# Designing a minibinder against a Roseateles hydrogenase maturation protease

Target sequence: MPFIPSQPCLSEPRHLLCLGNALHGDDGLGPALAQALLAAPQLLPADVRVYEVGTRGLDALALFEGCRQVLLIDASEPRGQPGRIWQGSAADLLSQWQVLFDSAPTDHGGGLGFLLRAAASLEGAPEVEVILLEAQQLRAFSPGLSAAVQAAMPALIARVQAALEPAYVV

Starting binder: MDYEALRDFFGPDDEEFRRFQEIIEEARRLSGRAEELIDKGFEIAQEEVAAGNLTRAEAKENYWSFLEALAVIFERRRRR

A model of the two together, with the target as the first chain:
């Protein structure tokens, strides 16, 4: 027998999409976040589903379906302040990154931009927010987070928790 | 979809072009709304290349992945 939800007005979950590849230095910060949160489910509201997603981005487009909100986590290119966090809407990212980053903010060849624009074109597109954590290094086949990025992970977790708080109104 | 525009922009070989046509026709068959999204995805690919965010080869790969994702989405919607 399928389970019938006890809250009919909240029929769709929220999706936390953690992008990255654990084999490529600080590009593993998304996978590391996903693993930490899956190991401690009490850190997030019960309606949040955590997904570890590869770096191509568009494989994730189907995960923008069946949810009311997407929070997307990715590494950003090294720019001298590893561990720095940027947070904003997908629209803010798409409209501002040349001002904020001088080029695409991630090393994935701009695939994040394509994904976010494609997702916005879907009927019933969810609200999309992005958190980027600046990498120290993204060297291929060099697994393990840099000390600076490891030190920033608690702040990243706190940002994710704040972005996904229950929206109860009295 | 303008298949000649797709061929001119991405430069696929004959086998790749046939596969693009097949996946686009599959998406159309799965949903009457597919045409708008198929065209929008191609438009995004062209704009990302023009902005210097993607090479044409990268945009081709992203557009292919987008079409695969549409087929998955439409198939799931049909089964509901």
């Amino acid at each position: 027998m399928p389970f019938i939800p006890s809250q009919p007005c909240l029929s769709e979950p929220r999706h936390l999409l953690c992008l990255g590849n654990a084999l490529h230095g600080d590009d593993g910060l998304g996978p590391a976040l996903a693993q930490a949160l899956l190991a401690a489910p009490q850190l997030l509201p019960a309606d949040v589903r955590v997904y570890e997603v590869g770096t191509r981005g568009l494989d994730a487009l189907a995960l923008f379906e069946g949810c009311r909100q997407v929070l997307l986590i990715d590494a950003s290119e090294p720019r001298g302040q590893p561990g720095r966090i940027w947070q904003g809407s997908a629209a803010d990212l798409l409209s501002q990154w040349q001002v904020l980053f001088d080029s695409a903010p991630t090393d994935h060849g701009g695939g994040l931009g394509f994904l976010l624009r494609a997702a916005a074109s879907l009927e019933g597109a969810p609200e999309v927010e992005v958190i980027l954590l600046e990498a120290q290094q993204l060297r291929a086949f060099s697994p393990g987070l840099s000390a600076a990025v490891q030190a920033a992970m608690p702040a990243l977790i706190a940002r994710v928790q704040a972005a996904l708080e229950p929206a109860y109104v009295v | 979809m303008d298949y000649e525009a797709l061929r001119d922009f991405f430069g696929p070989d004959d086998e790749e072009f046939r596969r693009f046509q097949e996946i686009i026709e599959e998406a159309r068959r799965l949903s009457g709304r597919a045409e708008e999204l198929i065209d929008k995805g191609f438009e995004i690919a062209q704009e990302e290349v023009a902005a210097g965010n993607l090479t044409r080869a990268e945009a081709k790969e992203n557009y292919w992945s987008f079409l695969e994702a549409l087929a998955v989405i439409f198939e799931r919607r049909r089964r509901r």

All structures and all gains or losses in binding were computed, and none was checked by experiment.

## Trial 1: Leu70→Phe/Ile73→Met

In binder helix 4, Leu70 grazed target Leu122, while Ile73 nestled against target Leu61, Ala62, Glu65 and Leu122. The variant ranked far worse, and the starting binder remained the working design. No reliable pose emerged. Both replacements were hydrophobic, so shape may have been the problem.

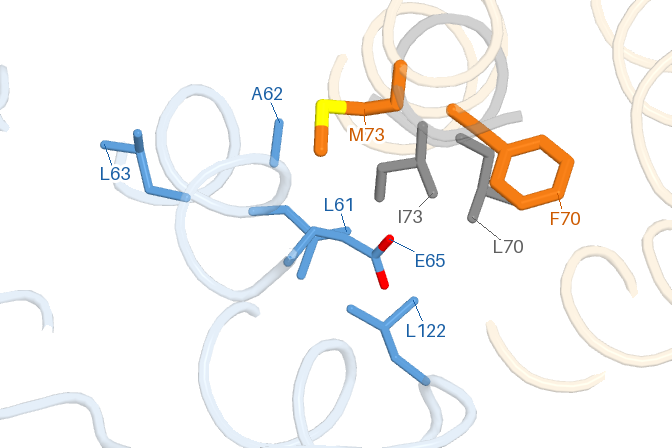
Ile73→Met/Leu70→Phe overlaid on the earlier pose near target Leu61 and Leu122, with old side chains gray, new ones orange and target residues blue. Only one of the repeated predictions is pictured each time, with dashes for its possible hydrogen bonds; the text counts only contacts that most of the models share.

## Trial 2: Ala51→Thr/Leu54→Ser/Ile73→Lys/Arg77→Gly

Binder Ala51 brushed target Gln98, and loop residue Leu54 lay against target Gly110 and Phe114. Ile73 covered the target's Leu61 patch, and Arg77 formed a salt bridge with target Glu65. The calculation strongly disfavored the set, which was dropped. Its placement was uncertain, plausibly because nonpolar packing and a charge pair were removed together.

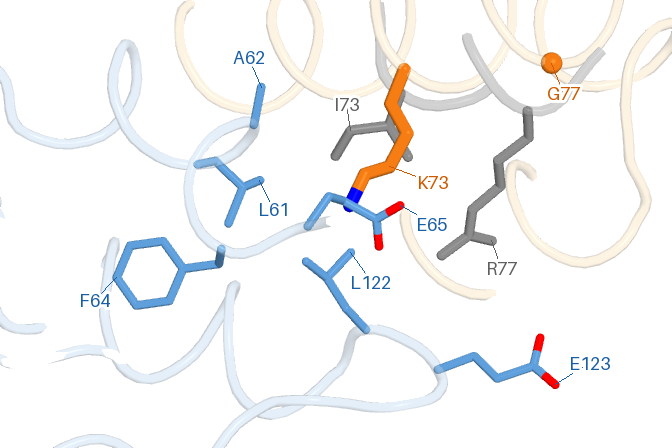
Ile73→Lys/Arg77→Gly overlaid near target Leu61, Glu65 and Leu122.

## Trial 3: Arg33→Ala/Leu70→Arg

Arg33, in binder helix 3, paired with target Glu123, and Leu70 just reached target Leu122. Predicted affinity fell sharply, and neither mutation was kept. The model found no convincing complex. Losing the salt bridge or placing a charge beside leucine could have been responsible.

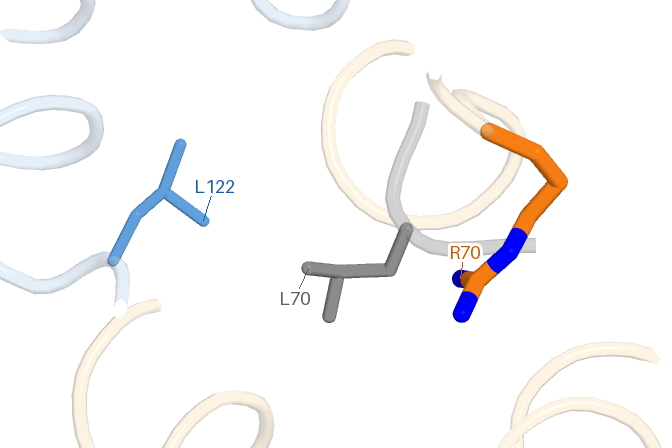
Leu70→Arg overlaid beside target Leu122.

## Trial 4: Arg33→Met/Leu37→Met/Lys40→Glu/Arg76→Gln

Binder Arg33 bridged to target Glu123, Leu37 rested on target Ser121, and Lys40 skimmed that serine. Arg76 lightly touched target Ala62 and Glu65. These mutations were expected to hurt badly and were discarded. No dependable pose remained, perhaps because the binder lost positive charge near the target's glutamates.

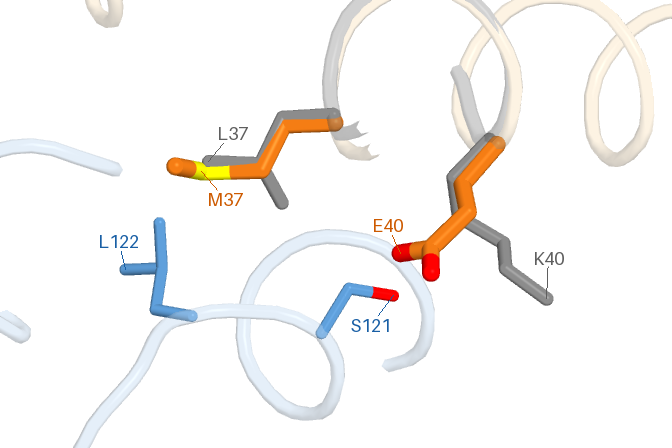
Leu37→Met/Lys40→Glu overlaid near target Ser121 and Leu122.

## Trial 5: Leu37→Phe/Glu47→Met

Along binder helix 3, Leu37 met target Ser121 and Glu47 paired with target Arg117. The variant ranked much worse, leaving the working design unchanged. It could not be placed with confidence. Methionine could not replace the charge pair, and phenylalanine may have fitted poorly against the serine.

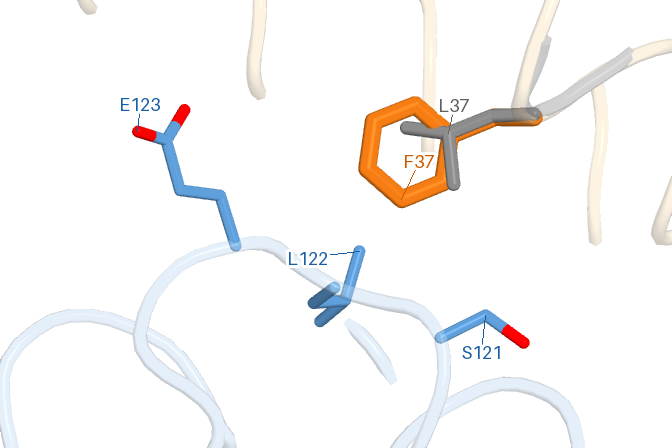
Leu37→Phe overlaid near target Ser121, Leu122 and Glu123.

## Trial 6: Asn53→Tyr/Arg77→Ala

Binder loop residue Asn53 leaned on target Trp97, while Arg77 paired with target Glu65. The mutations were predicted to diminish binding greatly and were set aside. The pose was unreliable, so there was no evidence of tyrosine stacking on tryptophan to offset the deleted salt bridge.

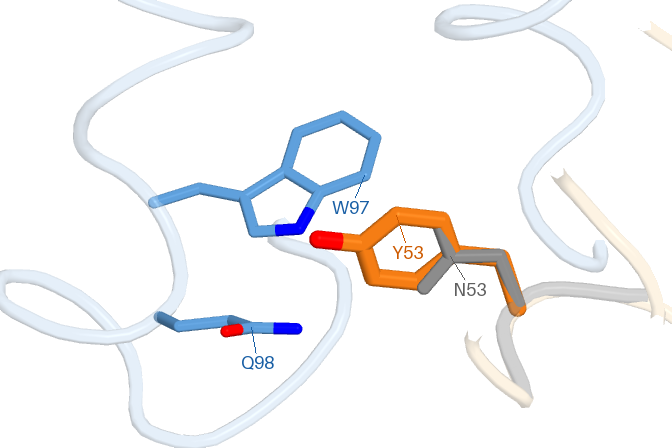
Asn53→Tyr overlaid near target Trp97 and Gln98.

## Trial 7: Leu54→Ala/Tyr63→Trp

Binder Leu54 covered target Gly110 and Phe114, and Tyr63 in helix 4 grazed the same phenylalanine. The pair was heavily disfavored by the calculation and was not retained. No clear pose formed. Like serine earlier, alanine may have been too short to cover the glycine, though the bulkier tryptophan could also have interfered.

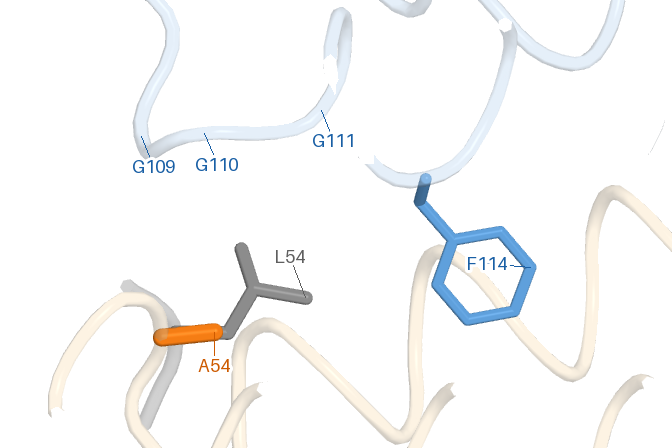
Leu54→Ala overlaid near target Gly110 and Phe114.

## Trial 8: Glu47→Gln/Arg77→Leu

Binder Glu47 and Arg77 formed salt bridges with target Arg117 and Glu65, respectively. Predicted affinity dropped steeply, so the working design stood. The complex was poorly defined. Glutamine preserved glutamate's shape, but both replacements were neutral, suggesting that charge mattered at one or both sites.

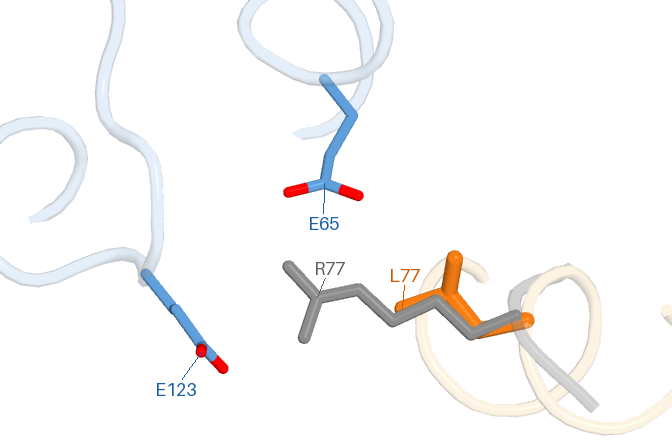
Arg77→Leu overlaid near target Glu65 and Glu123.

## Trial 9: Glu58→Asp/Leu70→Gln

In binder helix 4, Glu58 and Leu70 made only glancing contact with target Gly109 and Leu122, respectively. This variant ranked far worse and was abandoned. It had no trustworthy pose, a result those faint contacts did not explain.

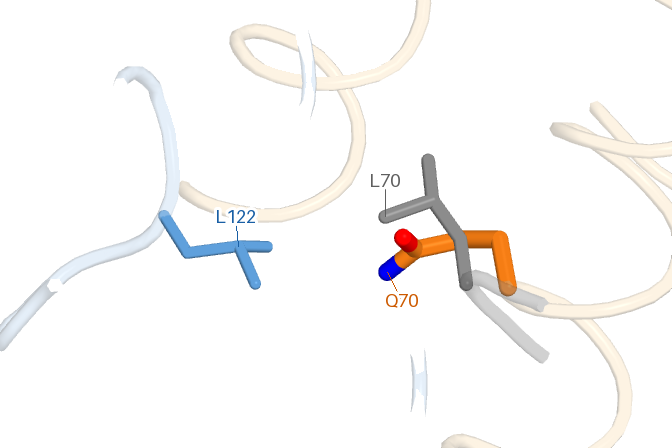
Leu70→Gln overlaid beside target Leu122.

## Trial 10: Ile44→Phe/Glu47→Asp

Ile44, in binder helix 3, pressed against target Phe114 and Arg117, and Glu47 paired with that arginine. The mutations were expected to hurt considerably and were rejected. No firm placement emerged. Aspartate kept the charge but shortened its reach, while phenylalanine may have crowded the site.

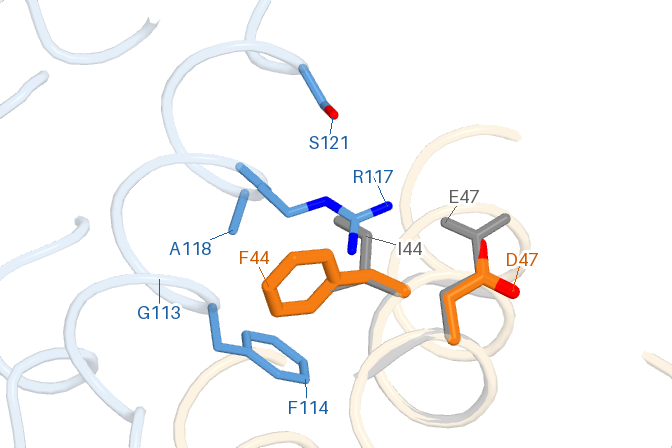
Ile44→Phe/Glu47→Asp overlaid near target Phe114 and Arg117.

## Trial 11: Lys40→Leu/Ala45→Phe/Val72→Tyr/Arg77→Tyr

Binder Lys40 skimmed target Ser121, Ala45 brushed target Phe114, and Val72 had no lasting target contact. Arg77 bridged to target Glu65. The calculation strongly disfavored this combination, and it was dropped. The pose was again uncertain, possibly owing to added aromatic bulk or the missing salt bridge.

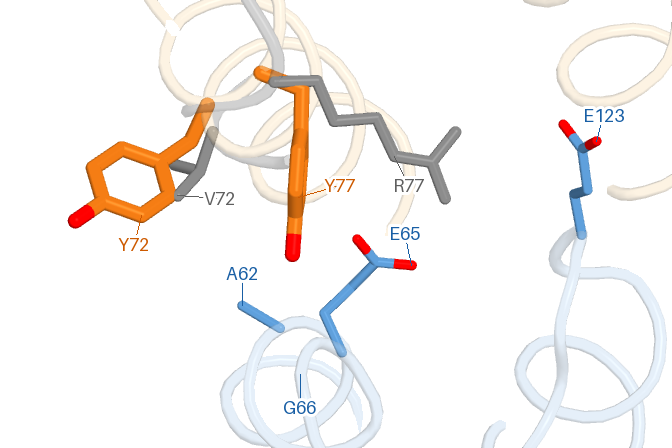
Arg77→Tyr/Val72→Tyr overlaid near target Ala62 and Glu65.

## Trial 12: Arg33→Glu/Glu48→Ile/Ser65→Ala/Ala69→Pro

Binder Arg33 and Glu48 paired with target Glu123 and Arg117, respectively. Ser65 grazed target Leu58, and Ala69 sat on target Leu61. Predicted affinity fell a long way, and nothing was carried forward. With no credible pose, the suspects included charge repulsion at binder position 33, the lost bridge at 48, and proline disrupting helix 4.

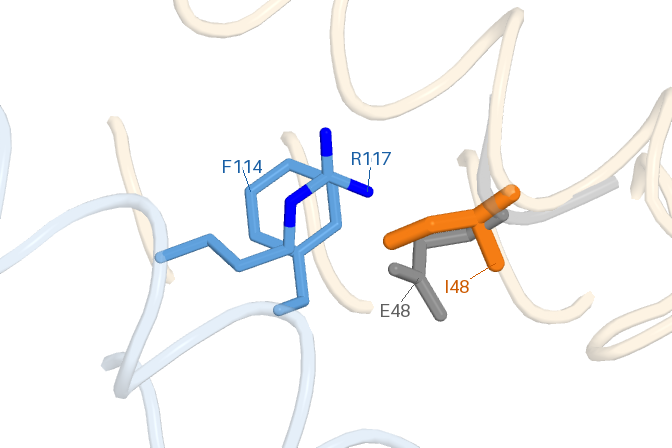
Glu48→Ile overlaid near target Phe114 and Arg117.

## Trial 13: Leu37→Arg/Ala51→His/Asn62→Ile/Ile73→His

Binder Leu37 rested on target Ser121, Ala51 brushed target Gln98, Asn62 met target Phe114, and Ile73 covered the target's Leu61 patch. The variant ranked much worse and was discarded. Its placement was unreliable. Histidine, like methionine and lysine, may have lacked the compact, branched shape suited to binder position 73.

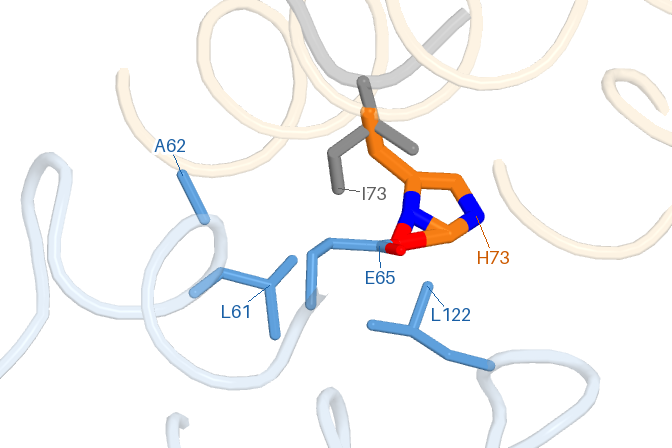
Ile73→His with target Leu61, Ala62, Glu65 and Leu122.

## Trial 14: Arg33→Thr/Asn53→Gln

Binder Arg33 paired with target Glu123, and Asn53 lay against target Trp97. The pair was predicted to diminish binding severely, so the starting binder remained the working design. No convincing pose appeared. Threonine removed the positive charge, a plausible cause, though the longer loop side chain could have contributed.

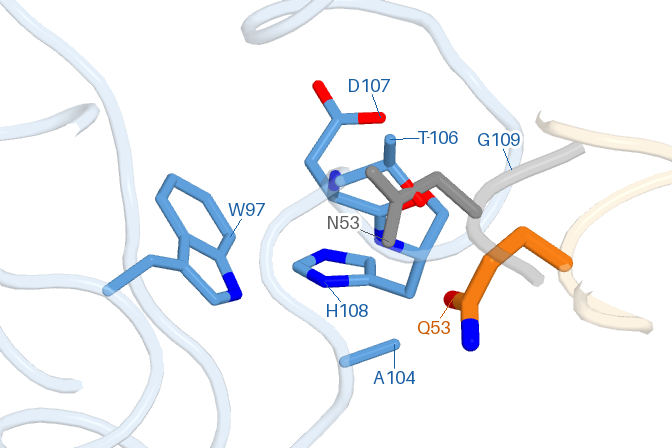
Asn53→Gln with target Trp97, Thr106 and His108.

## Trial 15: Arg7→Lys/Glu68→Arg

Neither Arg7 in binder helix 1 nor Glu68 in helix 4 touched the target consistently. The calculation favored the variant, which became the working design. The new residues also lacked steady target contacts, so direct interactions did not explain the gain. Reversing the charge at binder position 68 may have suited nearby acidic target residues.

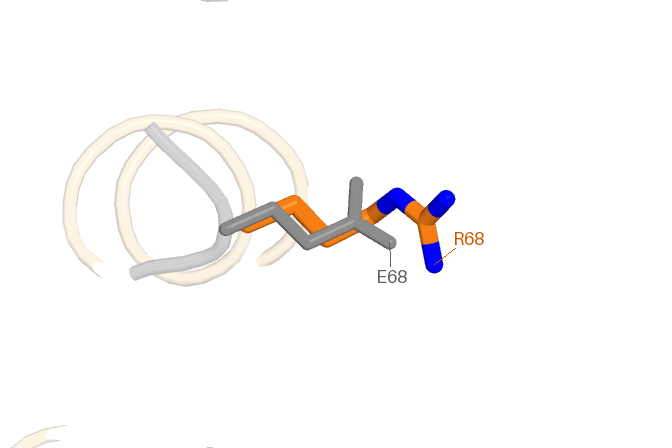
Glu68→Arg, with no target residue near enough to be drawn.

## Trial 16: Glu4→Gln/Arg33→Lys/Phe66→Tyr/Arg76→Lys

In the new working design, Glu4 in helix 1 had no steady target contact, and Arg33 paired with target Glu123. Phe66 in helix 4 lay against target Leu58, Leu61 and Ala118, while Arg76 grazed target Ala62. Predicted affinity rose, and all four mutations joined the working design.

Binder Lys33 preserved the salt bridge, unlike the neutral or acidic replacements tried there. Tyr66 kept the ring's contacts and also reached target Phe114, while Gln4 and Lys76 behaved like their predecessors. Broader aromatic packing may have helped, but no mutation was tested alone.

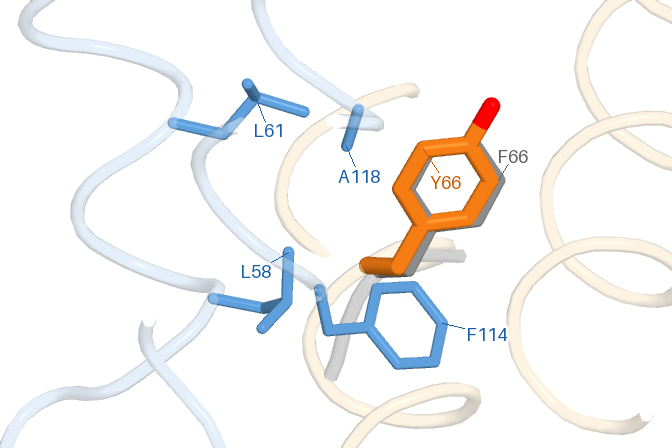
Phe66→Tyr with target Leu58, Leu61, Phe114 and Ala118.

## Trial 17: Ile44→Trp/Ala45→Val/Glu48→Asp/Ser65→Lys

Binder Ile44 contacted target Phe114, Arg117 and Ala118, and Ala45 also met that phenylalanine. Glu48 paired with target Arg117, and Ser65 rested on target Leu58. The variant ranked far worse, and the working design was retained.

Each replacement kept its predecessor's partners, but binder Glu47 no longer packed against target Arg117. Tryptophan may have crowded this region, as phenylalanine might have earlier, although the contacts alone did not account for so large a predicted loss.

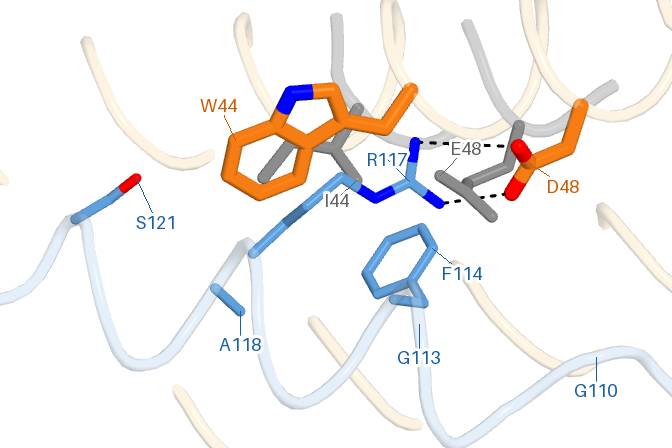
Ile44→Trp/Glu48→Asp with target Phe114, Arg117 and Ala118.

## The final design

The best design came from trial 16 and carried Glu4→Gln/Arg7→Lys/Arg33→Lys/Phe66→Tyr/Glu68→Arg/Arg76→Lys. It ranked far better than the start, with a confidently predicted interface.

Final binder: MDYQALKDFFGPDDEEFRRFQEIIEEARRLSGKAEELIDKGFEIAQEEVAAGNLTRAEAKENYWSYLRALAVIFEKRRRR

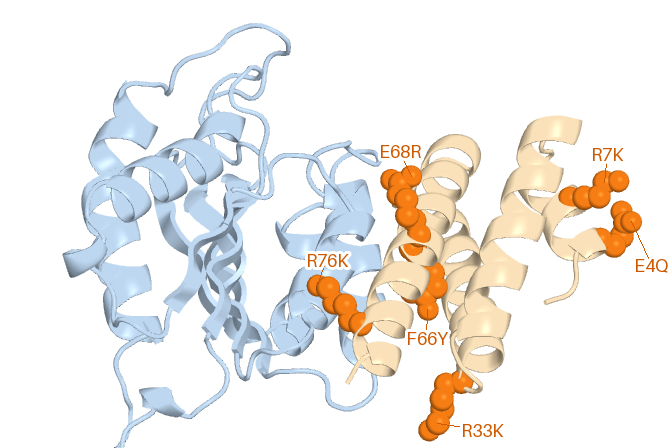
The whole final complex, with the target pale blue, the binder pale orange and side chains differing from the start as orange spheres.

## What this target wants

The predictions favored close packing by binder helices 3 and 4. Binder Ile44 and Ala45 met target Phe114, aromatic Tyr66 spanned target Leu58, Leu61, Phe114 and Ala118, and small Ala69 and branched Ile73 covered target Leu61. Leucines at binder positions 37 and 54 rested on target Ser121 and Gly110, respectively.

Around that packing, the calculations favored complementary charges: binder Glu47 and Glu48 for target Arg117, lysine or arginine at 33 for target Glu123, and Arg77 and Arg80 for target Glu65. In the final model, binder Arg77 also hydrogen-bonded to the backbone of target Glu123, and Arg68 paired with target Asp59.

The predictions argued against removing those salt bridges, shortening the binder's glutamates at 47 and 48, putting large rings at 44, shrinking Leu54, or replacing Leu37, Leu70 or Ile73. Because every trial combined mutations, these preferences remained inferences about individual positions.